Substitutions in a minibinder against a laminin IV domain of mouse perlecan

The target was the laminin IV type A domain of mouse basement membrane-specific heparan sulfate proteoglycan core protein, also called perlecan. Its binding site was a largely helical, hydrophobic patch bordered by polar and charged residues, several of them acidic.

Target sequence: ISTHFAPGDFQGFALVNPQRNSQLTGGFTVEPVHDGARLSFSNFAHLGQESFYWQLPEIYQGDKVAAYGGKLRYTLSYTAGPQGSPLLDPDIQITGNNIMLVASQPALQGPERRSYEIIFREEFWRRPDGQPATREHLLMALADLDELLVRATFSSVPRAASISAVSLEGAQPGPSSGPRALEVEE

Starting minibinder, 68 residues: QELSEAGKKALKMFKKMLSSFKKIKSLDPEAYRKLAEEYKELAAEAKKSPQPEEVKEALKEFEDFLDQ

Predicted structure:
Amino acid sequence: ISTHFAPGDFQGFALVNPQRNSQLTGGFTVEPVHDGARLSFSNFAHLGQESFYWQLPEIYQGDKVAAYGGKLRYTLSYTAGPQGSPLLDPDIQITGNNIMLVASQPALQGPERRSYEIIFREEFWRRPDGQPATREHLLMALADLDELLVRATFSSVPRAASISAVSLEGAQPGPSSGPRALEVEE
Amino acid sequence: QELSEAGKKALKMFKKMLSSFKKIKSLDPEAYRKLAEEYKELAAEAKKSPQPEEVKEALKEFEDFLDQ
């Protein structure tokens, strides 16, 4: 599964604050980048100090057991406003069958886009209370995935955020090394 | 007599979980056995508390499935 953004076509992506029942489905722009297009949002000034996540659309939800051993790839960019505080929330969240699992990713170190990867194997996931994930819990969450969230904002005072190059692939043939971030965008 | 909103939500949740358990049982029988053991313990613990009748019925159906 891969996502291709186009002007006026946001592919069902939203920005959500999981601590509040708030969702933004509009106010996005689609901008060209060298590897396609990115979905961007910059109208944070009227939203207060909130933590936002990209909510991936329905095509990335439902029965995703075939994603076990596979990976989600995505590229993020983020511009902080002045003097915001760092956020401590997880970088990725999945929920399915009343099981929530979370994962951590390296922080963005500047305005440059950064590509990320997360492998759907239990060693890369944790429960929200910090306990390690198990294979059976990861499989259960993937069996009927209700929500897939990827961190969009990295400080309490956001200015701009974008996502691009989103893809989900099943397990690759052969052994896999699973670094949490494969590369910095050129 | 009528299902409450909480009872409707619980019943939907149990039916959804059973479908997922069937998928996992076929895919990874060992993972299924660990899940089944865990959820039998959770169901037994839930039965120690008062529950709406529709939740009790859903728990029994769930336990009966897990015992197969």

Every structure and outcome described here came from computational prediction, and none was measured.

In the starting model, the binder's first helix laid M17, S20, F21 and I24 against target M140, with I24 also reaching target L139 and S20 hydrogen bonding to target N97. Binder K16 formed salt bridges with target D144 and D146, while K23 paired with target D63 and hydrogen bonded to the backbone of target A143. In the following loop, binder D28 paired with target R135. From the second helix, A31, K34 and L35 rested on target E136, L35 also met target M140, and E38 hydrogen bonded to target H137. This design was the first baseline, and each variant was built on the baseline of the moment and compared with it.

In the M17Y+F21L+A31F+L35K variant, the predicted interaction with the target was greatly weakened. Binder Y17 and L21 still touched target M140, and F31 newly reached it, but K35 lost the leucine's contacts with target E136 and M140. The salt bridges to target D63 and R135 also disappeared, although binder L27 gained a contact with target V65. Placing a charge beside the hydrophobic patch may have been costly, but no substitution was tested alone.

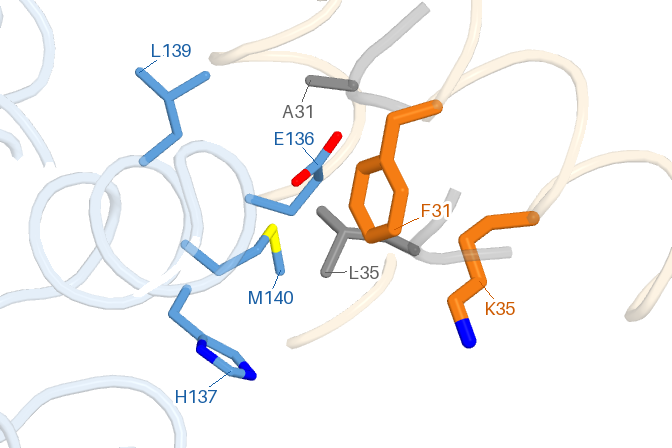
A31F and L35K near target E136, H137, L139 and M140, with old side chains in gray, new ones in orange and target residues in blue. Dashes in these pictures mark polar contacts in a single prediction; the description keeps to bonds found in a majority of the models.

Adding K23M+K34F+L35Y to the binder was predicted to make binding much weaker. The variant could not be placed reliably on the target, so only the old contacts offered clues. Methionine could not reproduce the salt bridge from binder K23 to target D63, and aromatic rings at binder positions 34 and 35 may have fitted poorly against target E136.

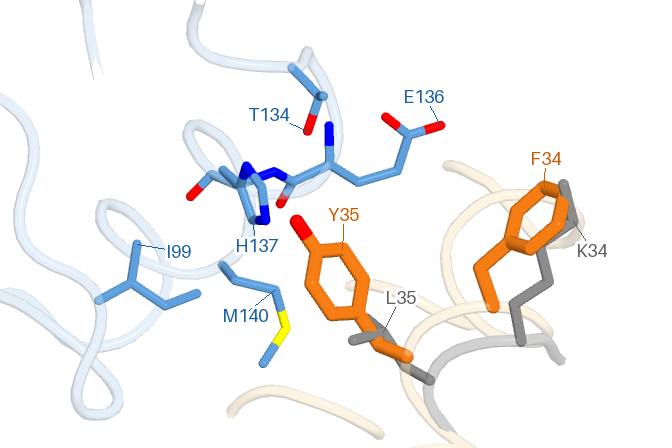
L35Y and K34F near target E136, H137 and M140, with the old binder laid onto the new pose.

With K16R+M17I+K23R+L42R, predicted binding improved slightly over the baseline. Binder R16 and R23 kept the lysines' salt bridges, as suited the acidic border, although R23 lost the hydrogen bond to target A143. Binder I17 remained on target M140, and position 42 stayed out of contact. Elsewhere, binder I24 gained packing against target A143, and L27 against target V65, which may have supplied the small gain. This variant became the baseline.

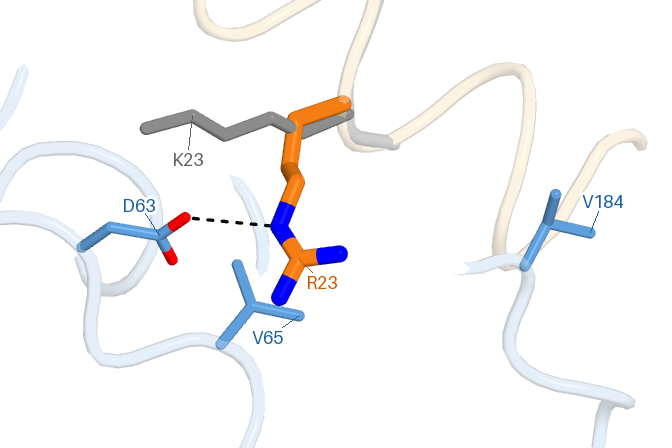
K23R near target D63, V65 and V184, with the old binder laid onto the new pose.

Engineered into the baseline, S20L+R23K+L27F+E38Y sharply loosened modelled binding. No dependable arrangement of the complex emerged. Leucine lacked the hydroxyl of binder S20, which had hydrogen bonded to target N97, and tyrosine replaced the glutamate that had engaged target H137. Disturbing these polar contacts was a plausible cause, but it could not be separated from the changes facing target D63 and V65.

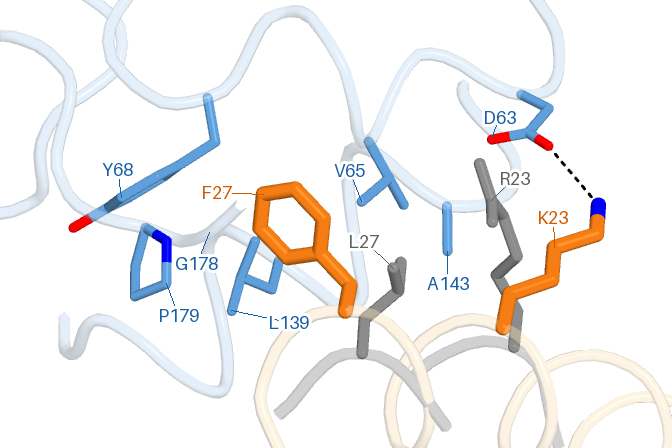
L27F and R23K near target D63, V65, Y68 and L139.

After S49E, the binder was expected to bind about as before. This loop position made no lasting target contact as either serine or glutamate. Binder R23 gained a hydrogen bond to the backbone of target E186, while binder K34 came near the like charge of target R135. The substitution was not carried forward.

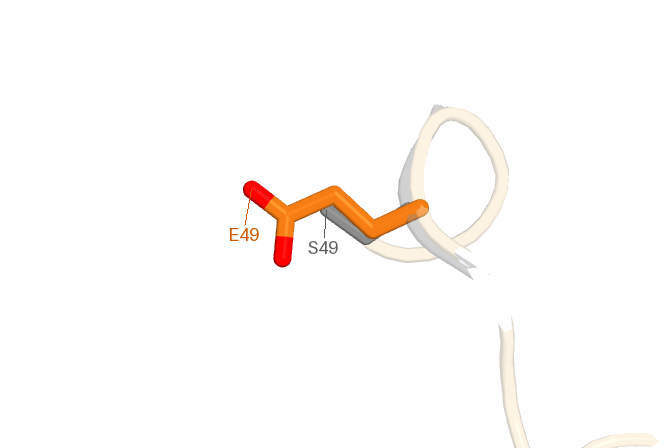
S49E, with no target residue close enough to be drawn.

Carrying K12R+F21L+L27F, the binder was predicted to bind the target more readily. At the end of the first helix, binder L27 had touched only target V65, whereas F27 spread across target V65, Y68 and L139. Binder L21 kept the contact with target M140, and position 12 remained off the interface. Binder R23 also recovered the hydrogen bond to target A143, and binder Y39 settled against target M140. Broader hydrophobic coverage may have helped, though the gain belonged to the three substitutions together. All were carried into the new baseline.

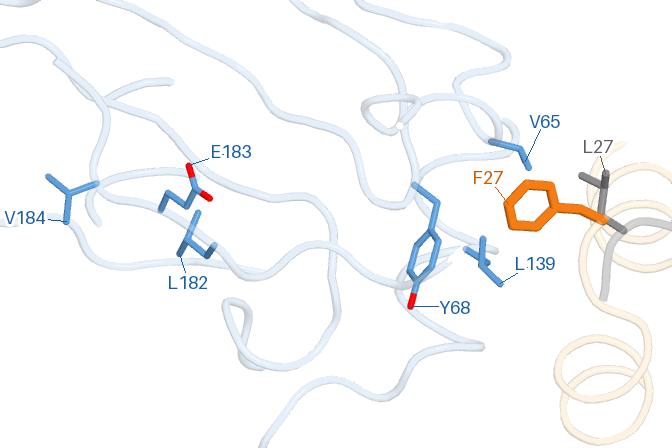
L27F near target V65, Y68 and L139.

In the F62L variant, the computed interaction with the target was strengthened. Binder position 62 lay in the third helix and had no stable target contact before or after. The only new interaction was a hydrogen bond from binder R16 to the backbone of target D144. The smaller side chain may have adjusted how the helices packed together, but the contacts did not establish a mechanism. F62L joined the baseline.

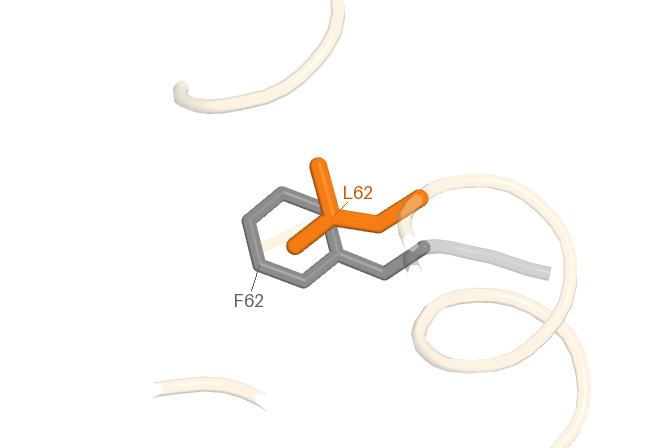
F62L, with no target residue near enough to appear.

Adding R23H to the binder was predicted to leave binding essentially unchanged. Histidine exchanged the salt bridge with target D63 for a hydrogen bond and packed against target D63 and V65. The backbone hydrogen bonds from binder R23 to target A143 and from R16 to target D144 were lost. A salt bridge here therefore seemed replaceable by other close contacts. The baseline kept R23.

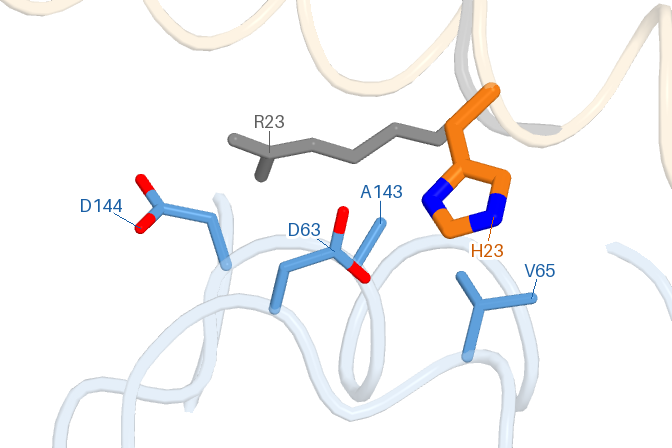
R23H near target D63, V65, A143 and D144.

With S26M+F27Y+A31E+L35H, predicted binding deteriorated severely against the baseline. The binder's placement became too uncertain to read new contacts. Binder A31 had rested on target E136, so a glutamate there may have been repelled, and histidine was a more polar partner for target M140 than L35 had been. F27Y added a hydroxyl to a ring that had lain on hydrophobic residues, while S26 had made no regular contact. Their separate effects remained unknown.

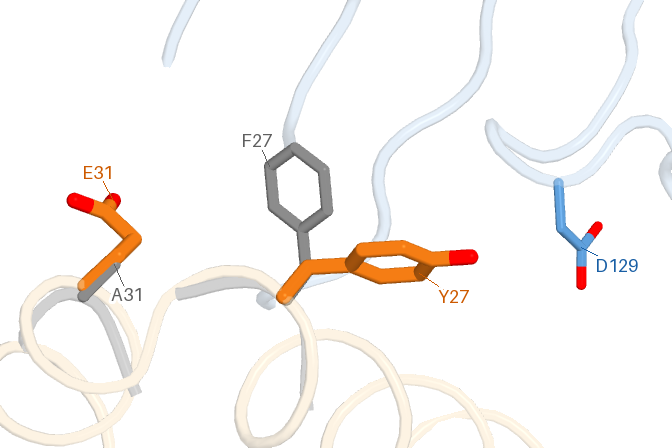
F27Y and A31E with target D129, the old binder laid onto the new pose.

Introduced into the baseline, R23K+I24F+F27D+Y39S greatly loosened predicted binding. Again the model gave no trustworthy complex. Binder I24 had fitted against target L139, M140 and A143, where phenylalanine may have been too bulky. Aspartate at binder position 27 brought a charge to a hydrophobic surface, and Y39S removed a ring from target M140. Any of these could have mattered, whereas R23K at least conserved the charge.

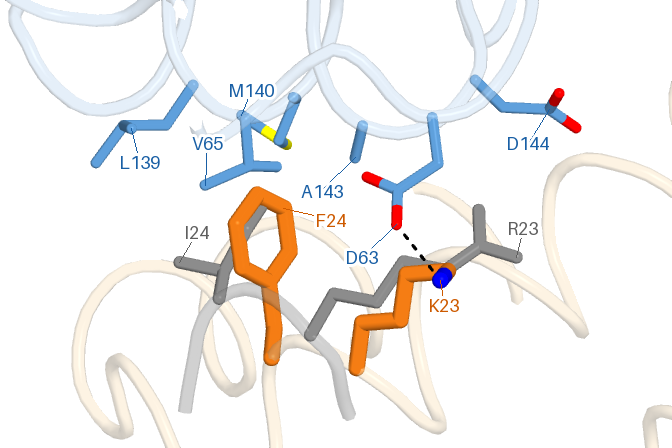
I24F and R23K near target D63, L139, M140 and A143.

After K15R+S26K+A43V+L59I, the binder was expected to bind much as it had. The substitutions were spread over all three helices, none held a contact with the target before or after, and the interface was unchanged. They were not retained.

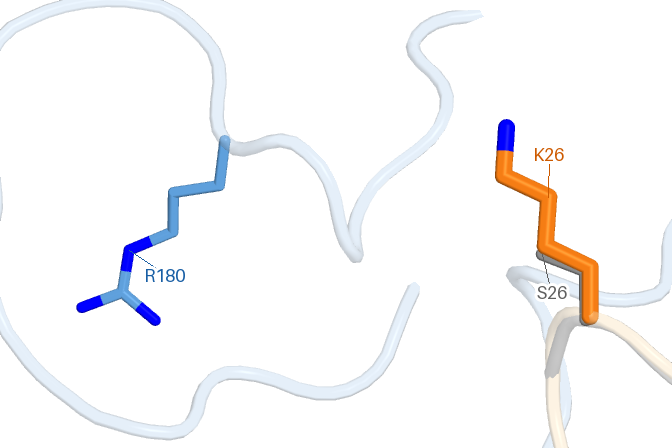
S26K near target R180.

Carrying L21I+R23K+F27V, the binder was predicted to bind the target about as readily as before. Binder I21 stayed on target M140, and K23 reproduced the arginine's contacts with target D63 and A143. Binder V27 only grazed target V65, giving up target Y68 and L139. Binder I24 also left target A143, and R16 lost its backbone hydrogen bond to target D144. The contacts did not explain why these losses cost so little, but the result cautioned against treating F27 as essential. The baseline stood.

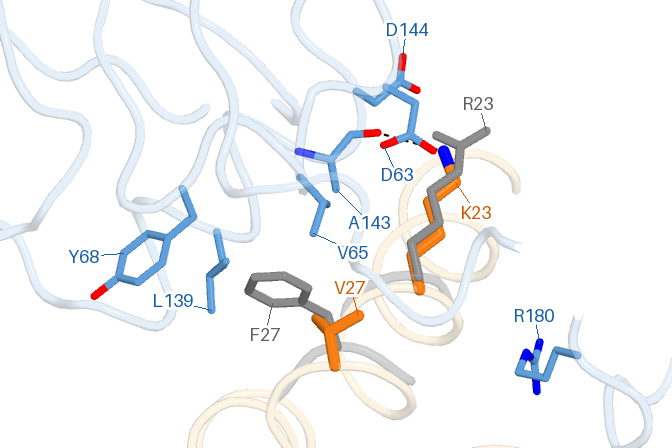
R23K and F27V near target D63, V65, Y68 and L139.

In the M13H+S20H+I24W variant, the modelled interaction with the target was greatly weakened. The binder shifted across the site. Its residue 13, which had only brushed target N98, now hydrogen bonded to target N97 and D144. Binder H20 left target N97 and M140 for V65, L139 and A143, while W24 left target M140 and A143 and reached toward Y68, R135 and P179. Binder I17 also lost target M140, and R16 lost its salt bridge to target D146. The larger side chains probably could not fit the original arrangement, and the new contacts did not compensate.

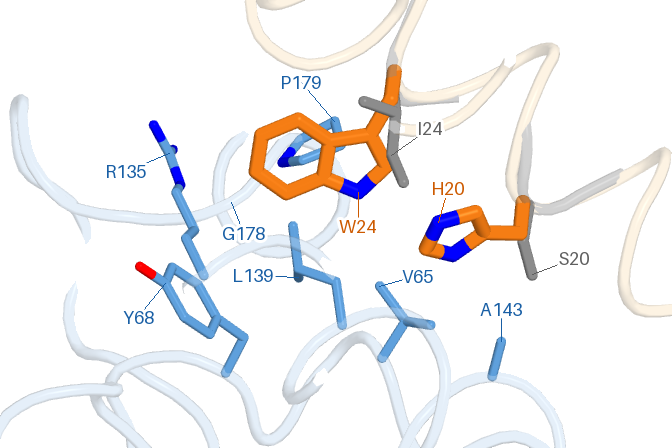
I24W and S20H near target V65, Y68, R135, L139 and A143, with the old binder laid onto the new pose.

Adding R16K to the binder was predicted to make binding no different. Lysine kept the salt bridges to target D144 and D146, packing against D144 instead of bonding to its backbone, and binder D28 gained a contact with target P179. Positive charge seemed to matter more here than which residue supplied it. The baseline kept R16.

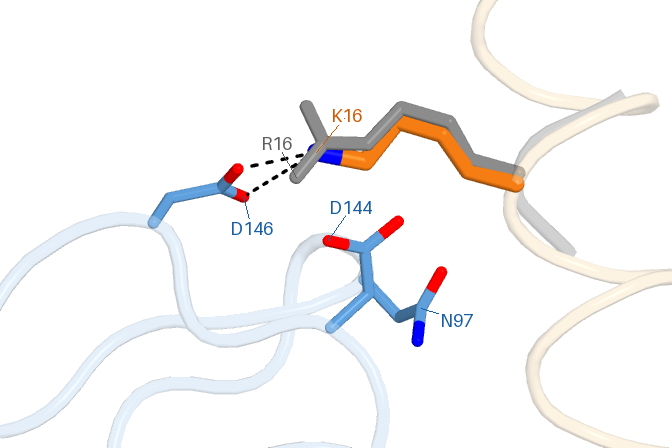
R16K near target N97, D144 and D146.

The best design overall was therefore the F62L variant, which carried K12R+K16R+M17I+F21L+K23R+L27F+L42R+F62L relative to the start. It was predicted to bind far better than the starting design, and its interface was modelled with confidence.

Final sequence: QELSEAGKKALRMFKRILSSLKRIKSFDPEAYRKLAEEYKERAAEAKKSPQPEEVKEALKELEDFLDQ

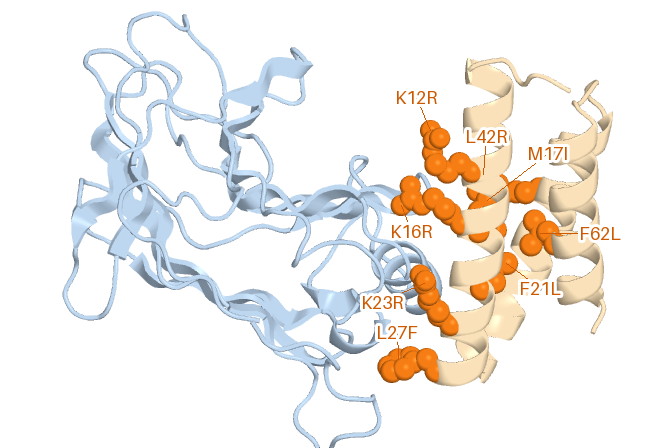
The final complex, with the target in pale blue, the binder in pale orange and the side chains that differ from the start as orange spheres.

Taken together, the predictions favored a binder that surrounded target M140 and its neighbours with hydrophobic side chains, here I17, L21, I24, L35 and Y39. Phenylalanine at binder position 27 extended that cover to target V65 and Y68, although valine was tolerated in one combination. At the border, they favored arginine or lysine at binder position 16 for target D144 and D146, and arginine, lysine or histidine at position 23 for target D63. Every improved design kept the small, polar S20 for target N97, A31 against target E136, and E38 for target H137. Away from the interface, leucine was preferred to phenylalanine at binder position 62. The changes to avoid, all inferred from combined substitutions, were bulky residues at binder positions 20 and 24, an acid at 27, a large or acidic residue at 31, and a charged or aromatic replacement for L35.